# Editing a nanobody against a SinR family protein

The target is a SinR family protein from Phyllobacteriaceae, possibly a single domain of it.

Target sequence: MIIYAVLPETDSPALDGRIFELFQGNCRKIGVGQWLIAANLTVQGVTELIGVDKGTYGRTVVVGVESYYGWHLKDVWDWIALKRGQP

Starting nanobody: EVQLVESGGGLVQAGGSLRLSCAASGFSIRGATAYWYRQAPGKEREWVAAISSSSITLYADSVKGRFTISRDNSKNTVYLQMNSLKPEDTAVYYCNVDKQRRPGVVDSYWGQGTQVTVSS

Structure prediction before any mutation:
């Protein structure tokens, strides 16, 4: 699957609820205003299904993750590797 | 007045099919994302399927491969084709559409629901 980051300008319970509802099992909140989604969708599809393109959650960008590195909880790295390997 | 009206529910034997319709009035569904939800007695309402303004679709795992969401913007209608129905699909099915009232302000509209009953 493709990994997307959803990056709102401000944290939003409404955005959290929508992402979790649509992508349960394929999403992970890794911090305040920091979501990862795994999907076999275009970035346009992800934004439209969530409603980001309508400004519902304020200024928000969705980006495709080409590469990643950093320091975080170990299970986050395992989750990313698992989801990237899934069709 | 903005209204969503579901239809097409009923009683069907397991393995059967039904097609639900959600007709919108008072606004155009063009440019909107539409959703189907269902609620079985004693359970929380659960999301079933979504279709974006550009007809990109997403399904809950429990219905993937059996249900198909579609839209016809010229008829202002969203559909849910339900095949290979199981007793666990028994629920009231609701249509939900988010309508942008103005930039950054979105109202969420719901229909009254249509009952689907699947007998074994």

Numbering is sequential along each chain, not by antibody convention. All structures here are predicted, and every outcome is computed from them rather than measured.

The site comprises helical stretches around target R18–F23 and Q44–K54, plus a loop around T56. Binder Y35, Y37, W47 and D98 meet the first stretch, T33 and CDR2 meet the second, and CDR3 reaches K54 and T56. Each variant is made from the incumbent, the best design so far.

## 1. A50L

If built, would A50L outbind the starting design? Probably not; it is predicted to fall far short. Binder A50, in CDR2, only grazes target L49. With leucine, no reliable pose emerges, which suggests too little room for a larger side chain.

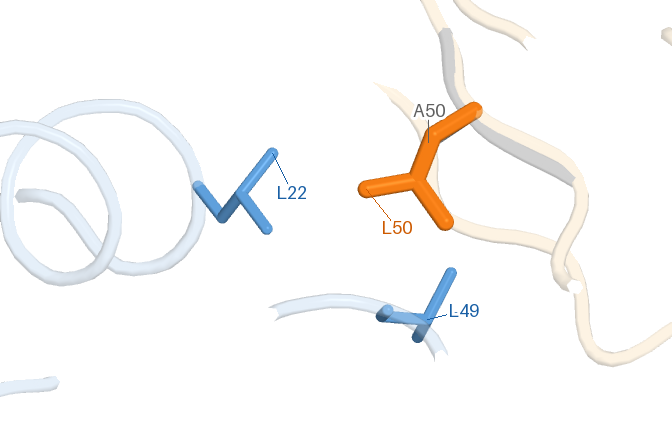
A50L overlaid on the earlier pose near target L22 and L49, with old side chains gray, new ones orange and target residues blue. Dashes in these pictures mark polar contacts in a single prediction; the discussion ignores those that don't recur across predictions.

## 2. S52V+S53R+L58V

In the model, does S52V+S53R+L58V tighten or loosen the complex? It loosens it greatly, leaving the pose uncertain. In the incumbent's CDR2, S52 hydrogen-bonds to target E48, S53 brushes it, and L58 rests against target L22, F23 and L49. The valines remove a hydroxyl and shorten a hydrophobic contact, but no single edit can be blamed.

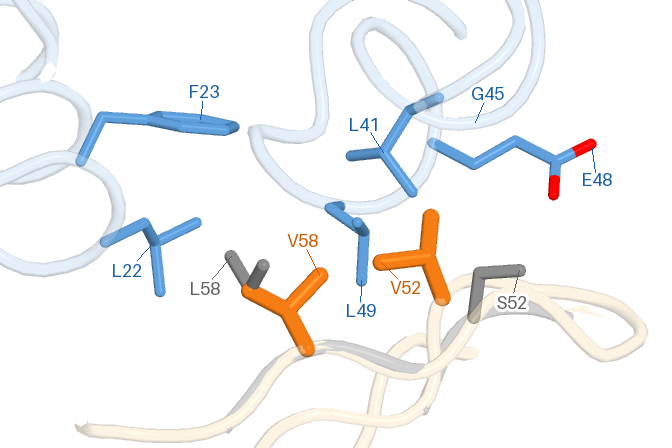
S52V and L58V overlaid on the earlier pose near target L22, F23, E48 and L49.

## 3. S54H

Does S54H leave predicted binding unchanged? No, it drops sharply. Binder S54 hydrogen-bonds to target E48 through both backbone and side chain. Histidine keeps a side-chain bond and lies against E48, but the backbone bond goes, as do binder S52's contact with target L49 and binder Q100's bond to target K54. The ring may disturb how CDR2 sits.

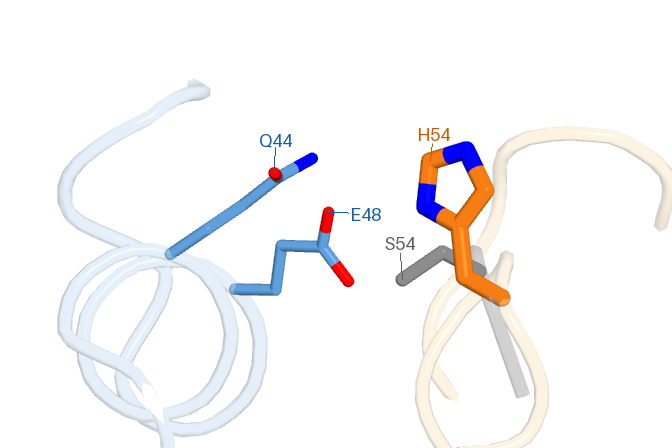
S54H beside target Q44 and E48.

## 4. T33H+S52V+V106H

How does predicted affinity respond to T33H+S52V+V106H? It falls steeply, with no dependable pose. Binder T33 in CDR1 bonds to the backbone of target E48, S52 bonds to its side chain, and V106 in CDR3 leans on target T56. All these contacts are altered together, so their effects cannot be separated.

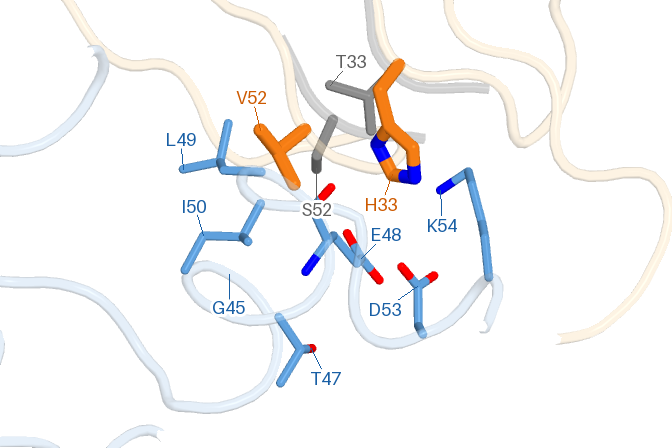
T33H and S52V overlaid on the earlier pose near target E48, L49 and K54.

## 5. G104P

Would a G104P variant bind better than the incumbent? Probably not; it is predicted to be weaker. Binder G104 skims target K54 and G55, whereas proline skims T56. These faint contacts explain little, though proline may restrict a CDR3 backbone that needs flexibility.

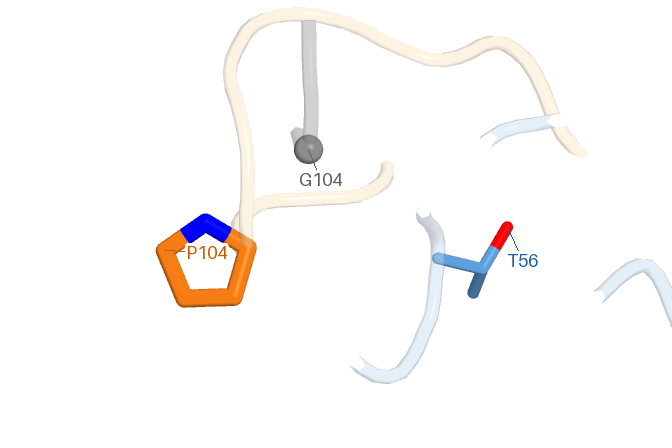
G104P near target T56, with the earlier binder overlaid on the new pose.

## 6. S52H

Does S52H make the modelled complex tighter or looser? Much looser, and the nanobody has no convincing placement. Binder S52 nestles against target E48 and L49 while bonding to E48. Histidine can hydrogen-bond too, but its ring probably does not fit there.

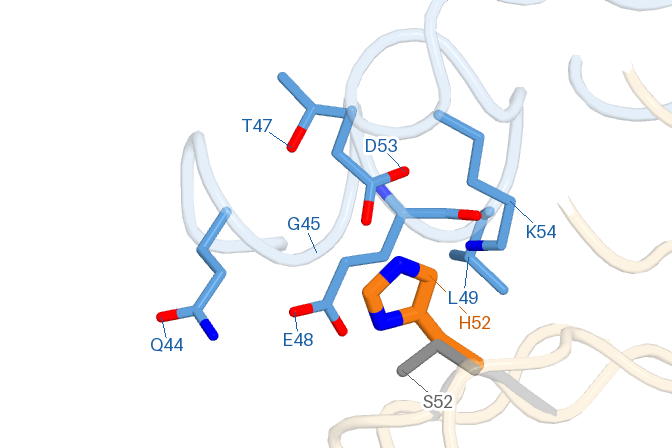
S52H overlaid on the earlier pose near target G45, E48 and L49.

## 7. A34V

Is predicted binding the same after A34V? No, it goes up, and this variant becomes the incumbent. Neither residue at this CDR1 position steadily touches the target, and binder Q100 even loses its bond to target K54. The contacts do not explain the gain; valine may improve the nanobody's internal packing.

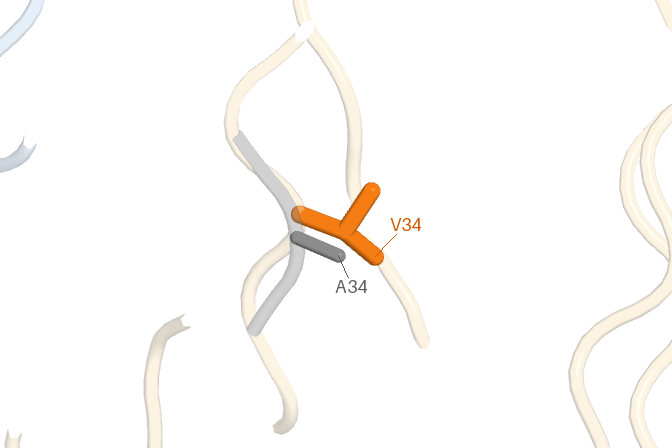
A34V, with no target residue close enough to draw.

## 8. D98E

What does D98E do to predicted affinity? It lowers it drastically, and the pose becomes unreliable. Binder D98, in CDR3, formed a salt bridge with target R18 at the start, but only brushes R18 and T56 in the incumbent. Glutamate preserves the charge, so its extra length is the likely problem.

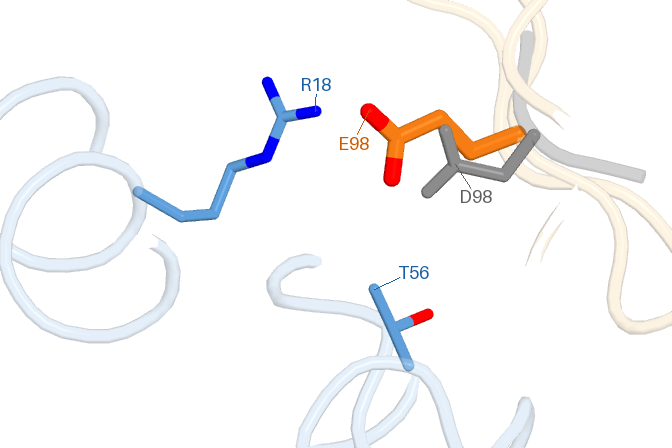
D98E overlaid on the earlier pose near target R18 and T56.

## 9. R30S+S52T+V106E

Would R30S+S52T+V106E beat the incumbent at binding? Probably not; it is predicted to trail badly, without a settled pose. Binder R30, in CDR1, has no lasting target contact. S52T adds a methyl group beside target E48, and V106E puts a charge where valine meets target T56. Either could be costly, but none of the edits is isolated.

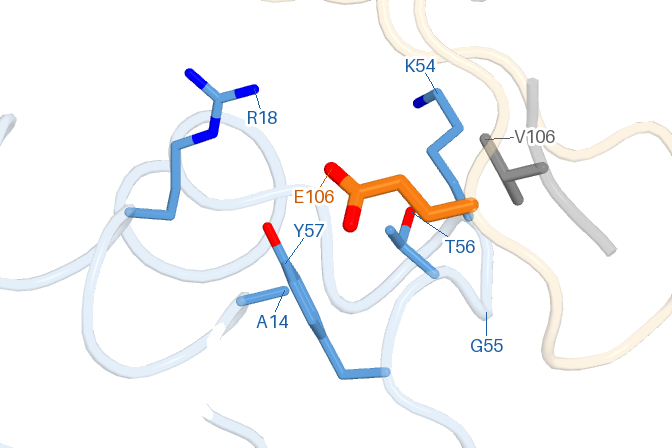
V106E overlaid on the earlier pose near target R18, K54 and T56.

## 10. S52H

With V34 in place, does S52H tighten or loosen the modelled complex? It again loosens it greatly. Binder S52 still touches and bonds to target E48, while histidine yields no trustworthy pose. A34V has apparently made no room for the ring.

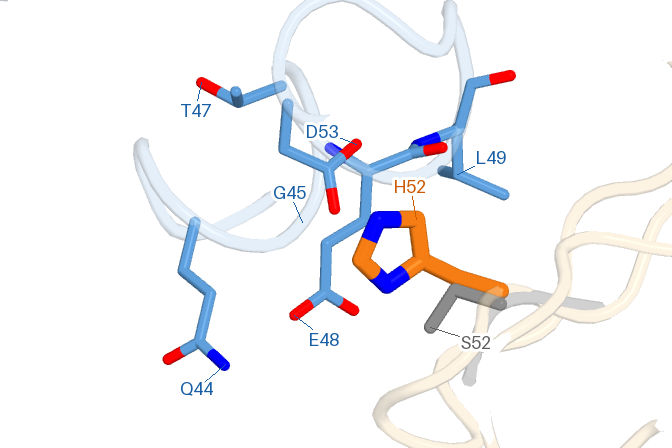
S52H overlaid on the incumbent's pose near target G45, E48 and L49.

## 11. S52I

Does predicted binding hold steady with S52I? No, it plunges, and the pose is again in doubt. Isoleucine cannot replace binder S52's hydrogen bond to target E48, and it adds branched bulk. Since histidine also fares poorly, size probably matters alongside polarity.

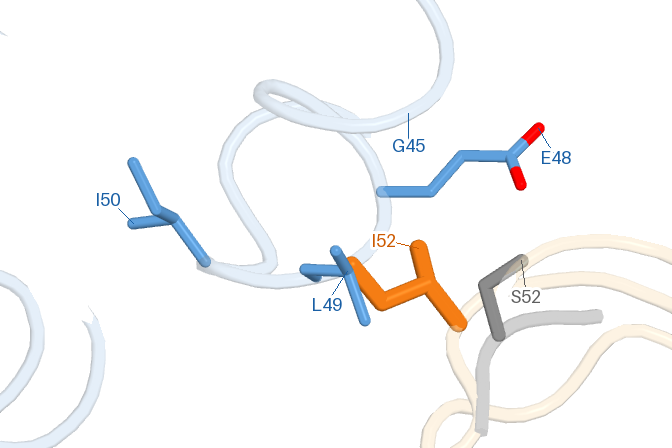
S52I overlaid on the earlier pose near target G45, E48 and L49.

## 12. G31T

How does G31T change predicted affinity? It falls a long way. Binder G31, in CDR1, lightly touches target K54; threonine makes no steady contact, and the pose shifts. So faint a contact hardly accounts for the loss, and glycine may instead permit a loop shape that threonine resists.

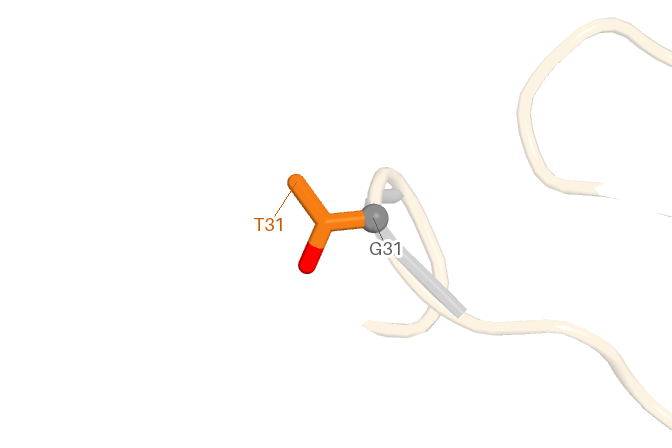
G31T, with the earlier binder overlaid on the new pose and no target residue close enough to draw.

## 13. T33R

Would a T33R variant outbind the incumbent? Most likely, yes, according to the prediction, and it is carried forward. Binder T33 bonds to the backbone of target E48 and touches L49. Arginine gives up that bond but stretches along target L49, I50 and G51. Binder Q100 regains its bond to target K54, and binder G104 forms a backbone-to-backbone bond with target G55. These gains seem to outweigh placing a positive charge near target R18.

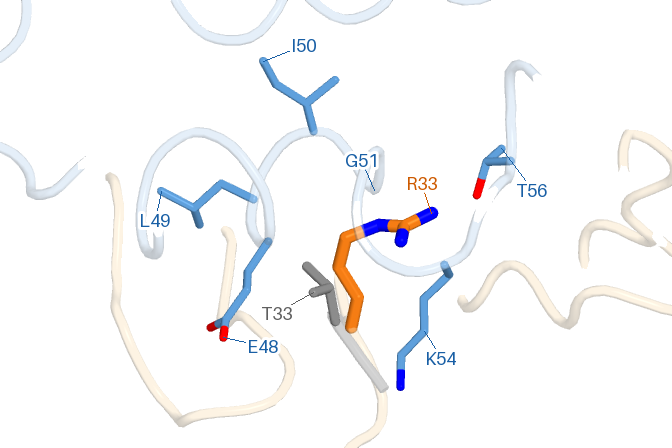
T33R beside target E48, L49, I50 and G51.

## 14. N96Q

Does N96Q tighten or loosen the computed complex? Neither; it is about the same, so the incumbent stays. At this CDR3 position, both amides merely graze target R18, and the added length brings no new bond.

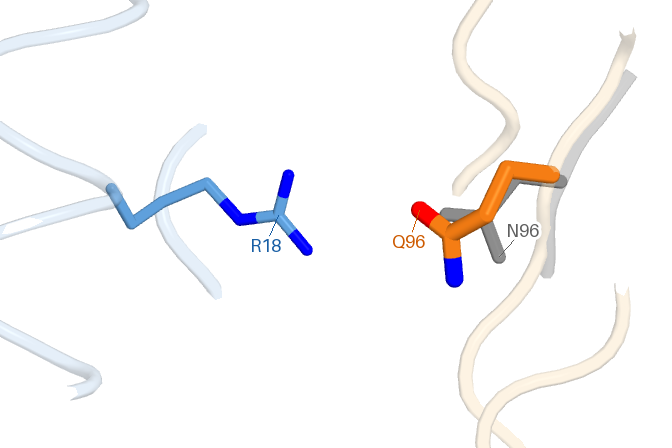
N96Q beside target R18.

## 15. S52Y

Does S52Y leave predicted binding where it is? No, it drops heavily, with no credible pose. Tyrosine has a hydroxyl, but carries it beyond a large ring. It probably cannot occupy binder S52's place against target E48 and L49.

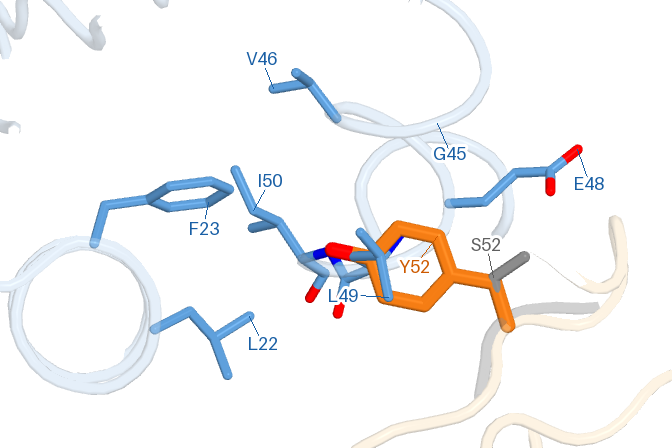
S52Y overlaid on the earlier pose near target L22, F23, E48 and L49.

## 16. N96Q+Q100L+V106A

What happens to predicted affinity with N96Q+Q100L+V106A? It rises, making this the incumbent. Binder Q96 now hydrogen-bonds to target R18. L100 trades glutamine's contacts with target K54 and G55 for packing against G55 and T56, while A106 only brushes T56. Binder I56 also gains contact with target L49. Leucine may take over space that valine vacates, but the credit belongs to the combination, since N96Q alone made little difference.

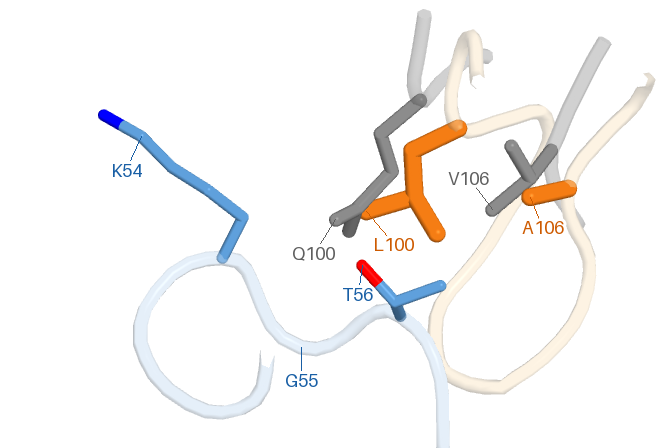
Q100L and V106A beside target K54, G55 and T56.

## What this target wants

The best design carries T33R+A34V+N96Q+Q100L+V106A. It is predicted to bind far better than the start, with a confidently modelled interface.

Final nanobody: EVQLVESGGGLVQAGGSLRLSCAASGFSIRGARVYWYRQAPGKEREWVAAISSSSITLYADSVKGRFTISRDNSKNTVYLQMNSLKPEDTAVYYCQVDKLRRPGVADSYWGQGTQVTVSS

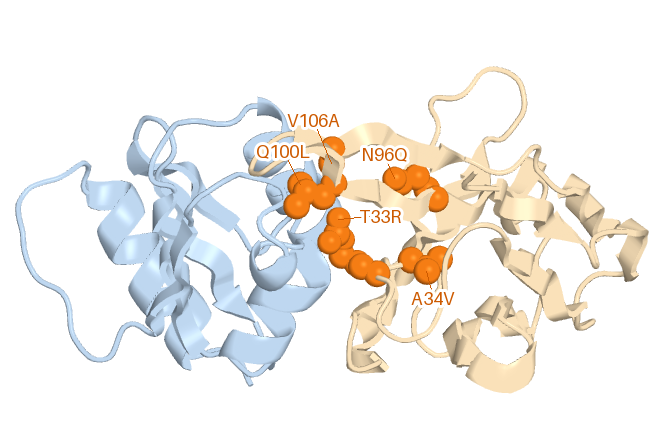
The whole final complex, with the target pale blue, the binder pale orange and the changed side chains as orange spheres.

The predictions favor small polar residues around target E48, which bonds to binder S52, S53 and S54. Every variant replacing S52 is predicted to bind far worse. Target L22, F23 and L49 offer a hydrophobic surface, covered by binder Y35, W47, I56 and L58. Target R18 takes polar partners in binder Y35, Y37, Q96 and D98, whose salt bridge is present in the final model; Y37 also bonds to target E21.

The models also favor a long arginine at binder position 33, lying along target L49–G51, and valine at 34, away from the interface. Against target G55 and T56, they favor binder L100 and G104, with leucine tested only alongside Q96 and A106. They argue against extra bulk at binder positions 50, 52 and 54, a longer acid at 98, threonine at 31 and proline at 104.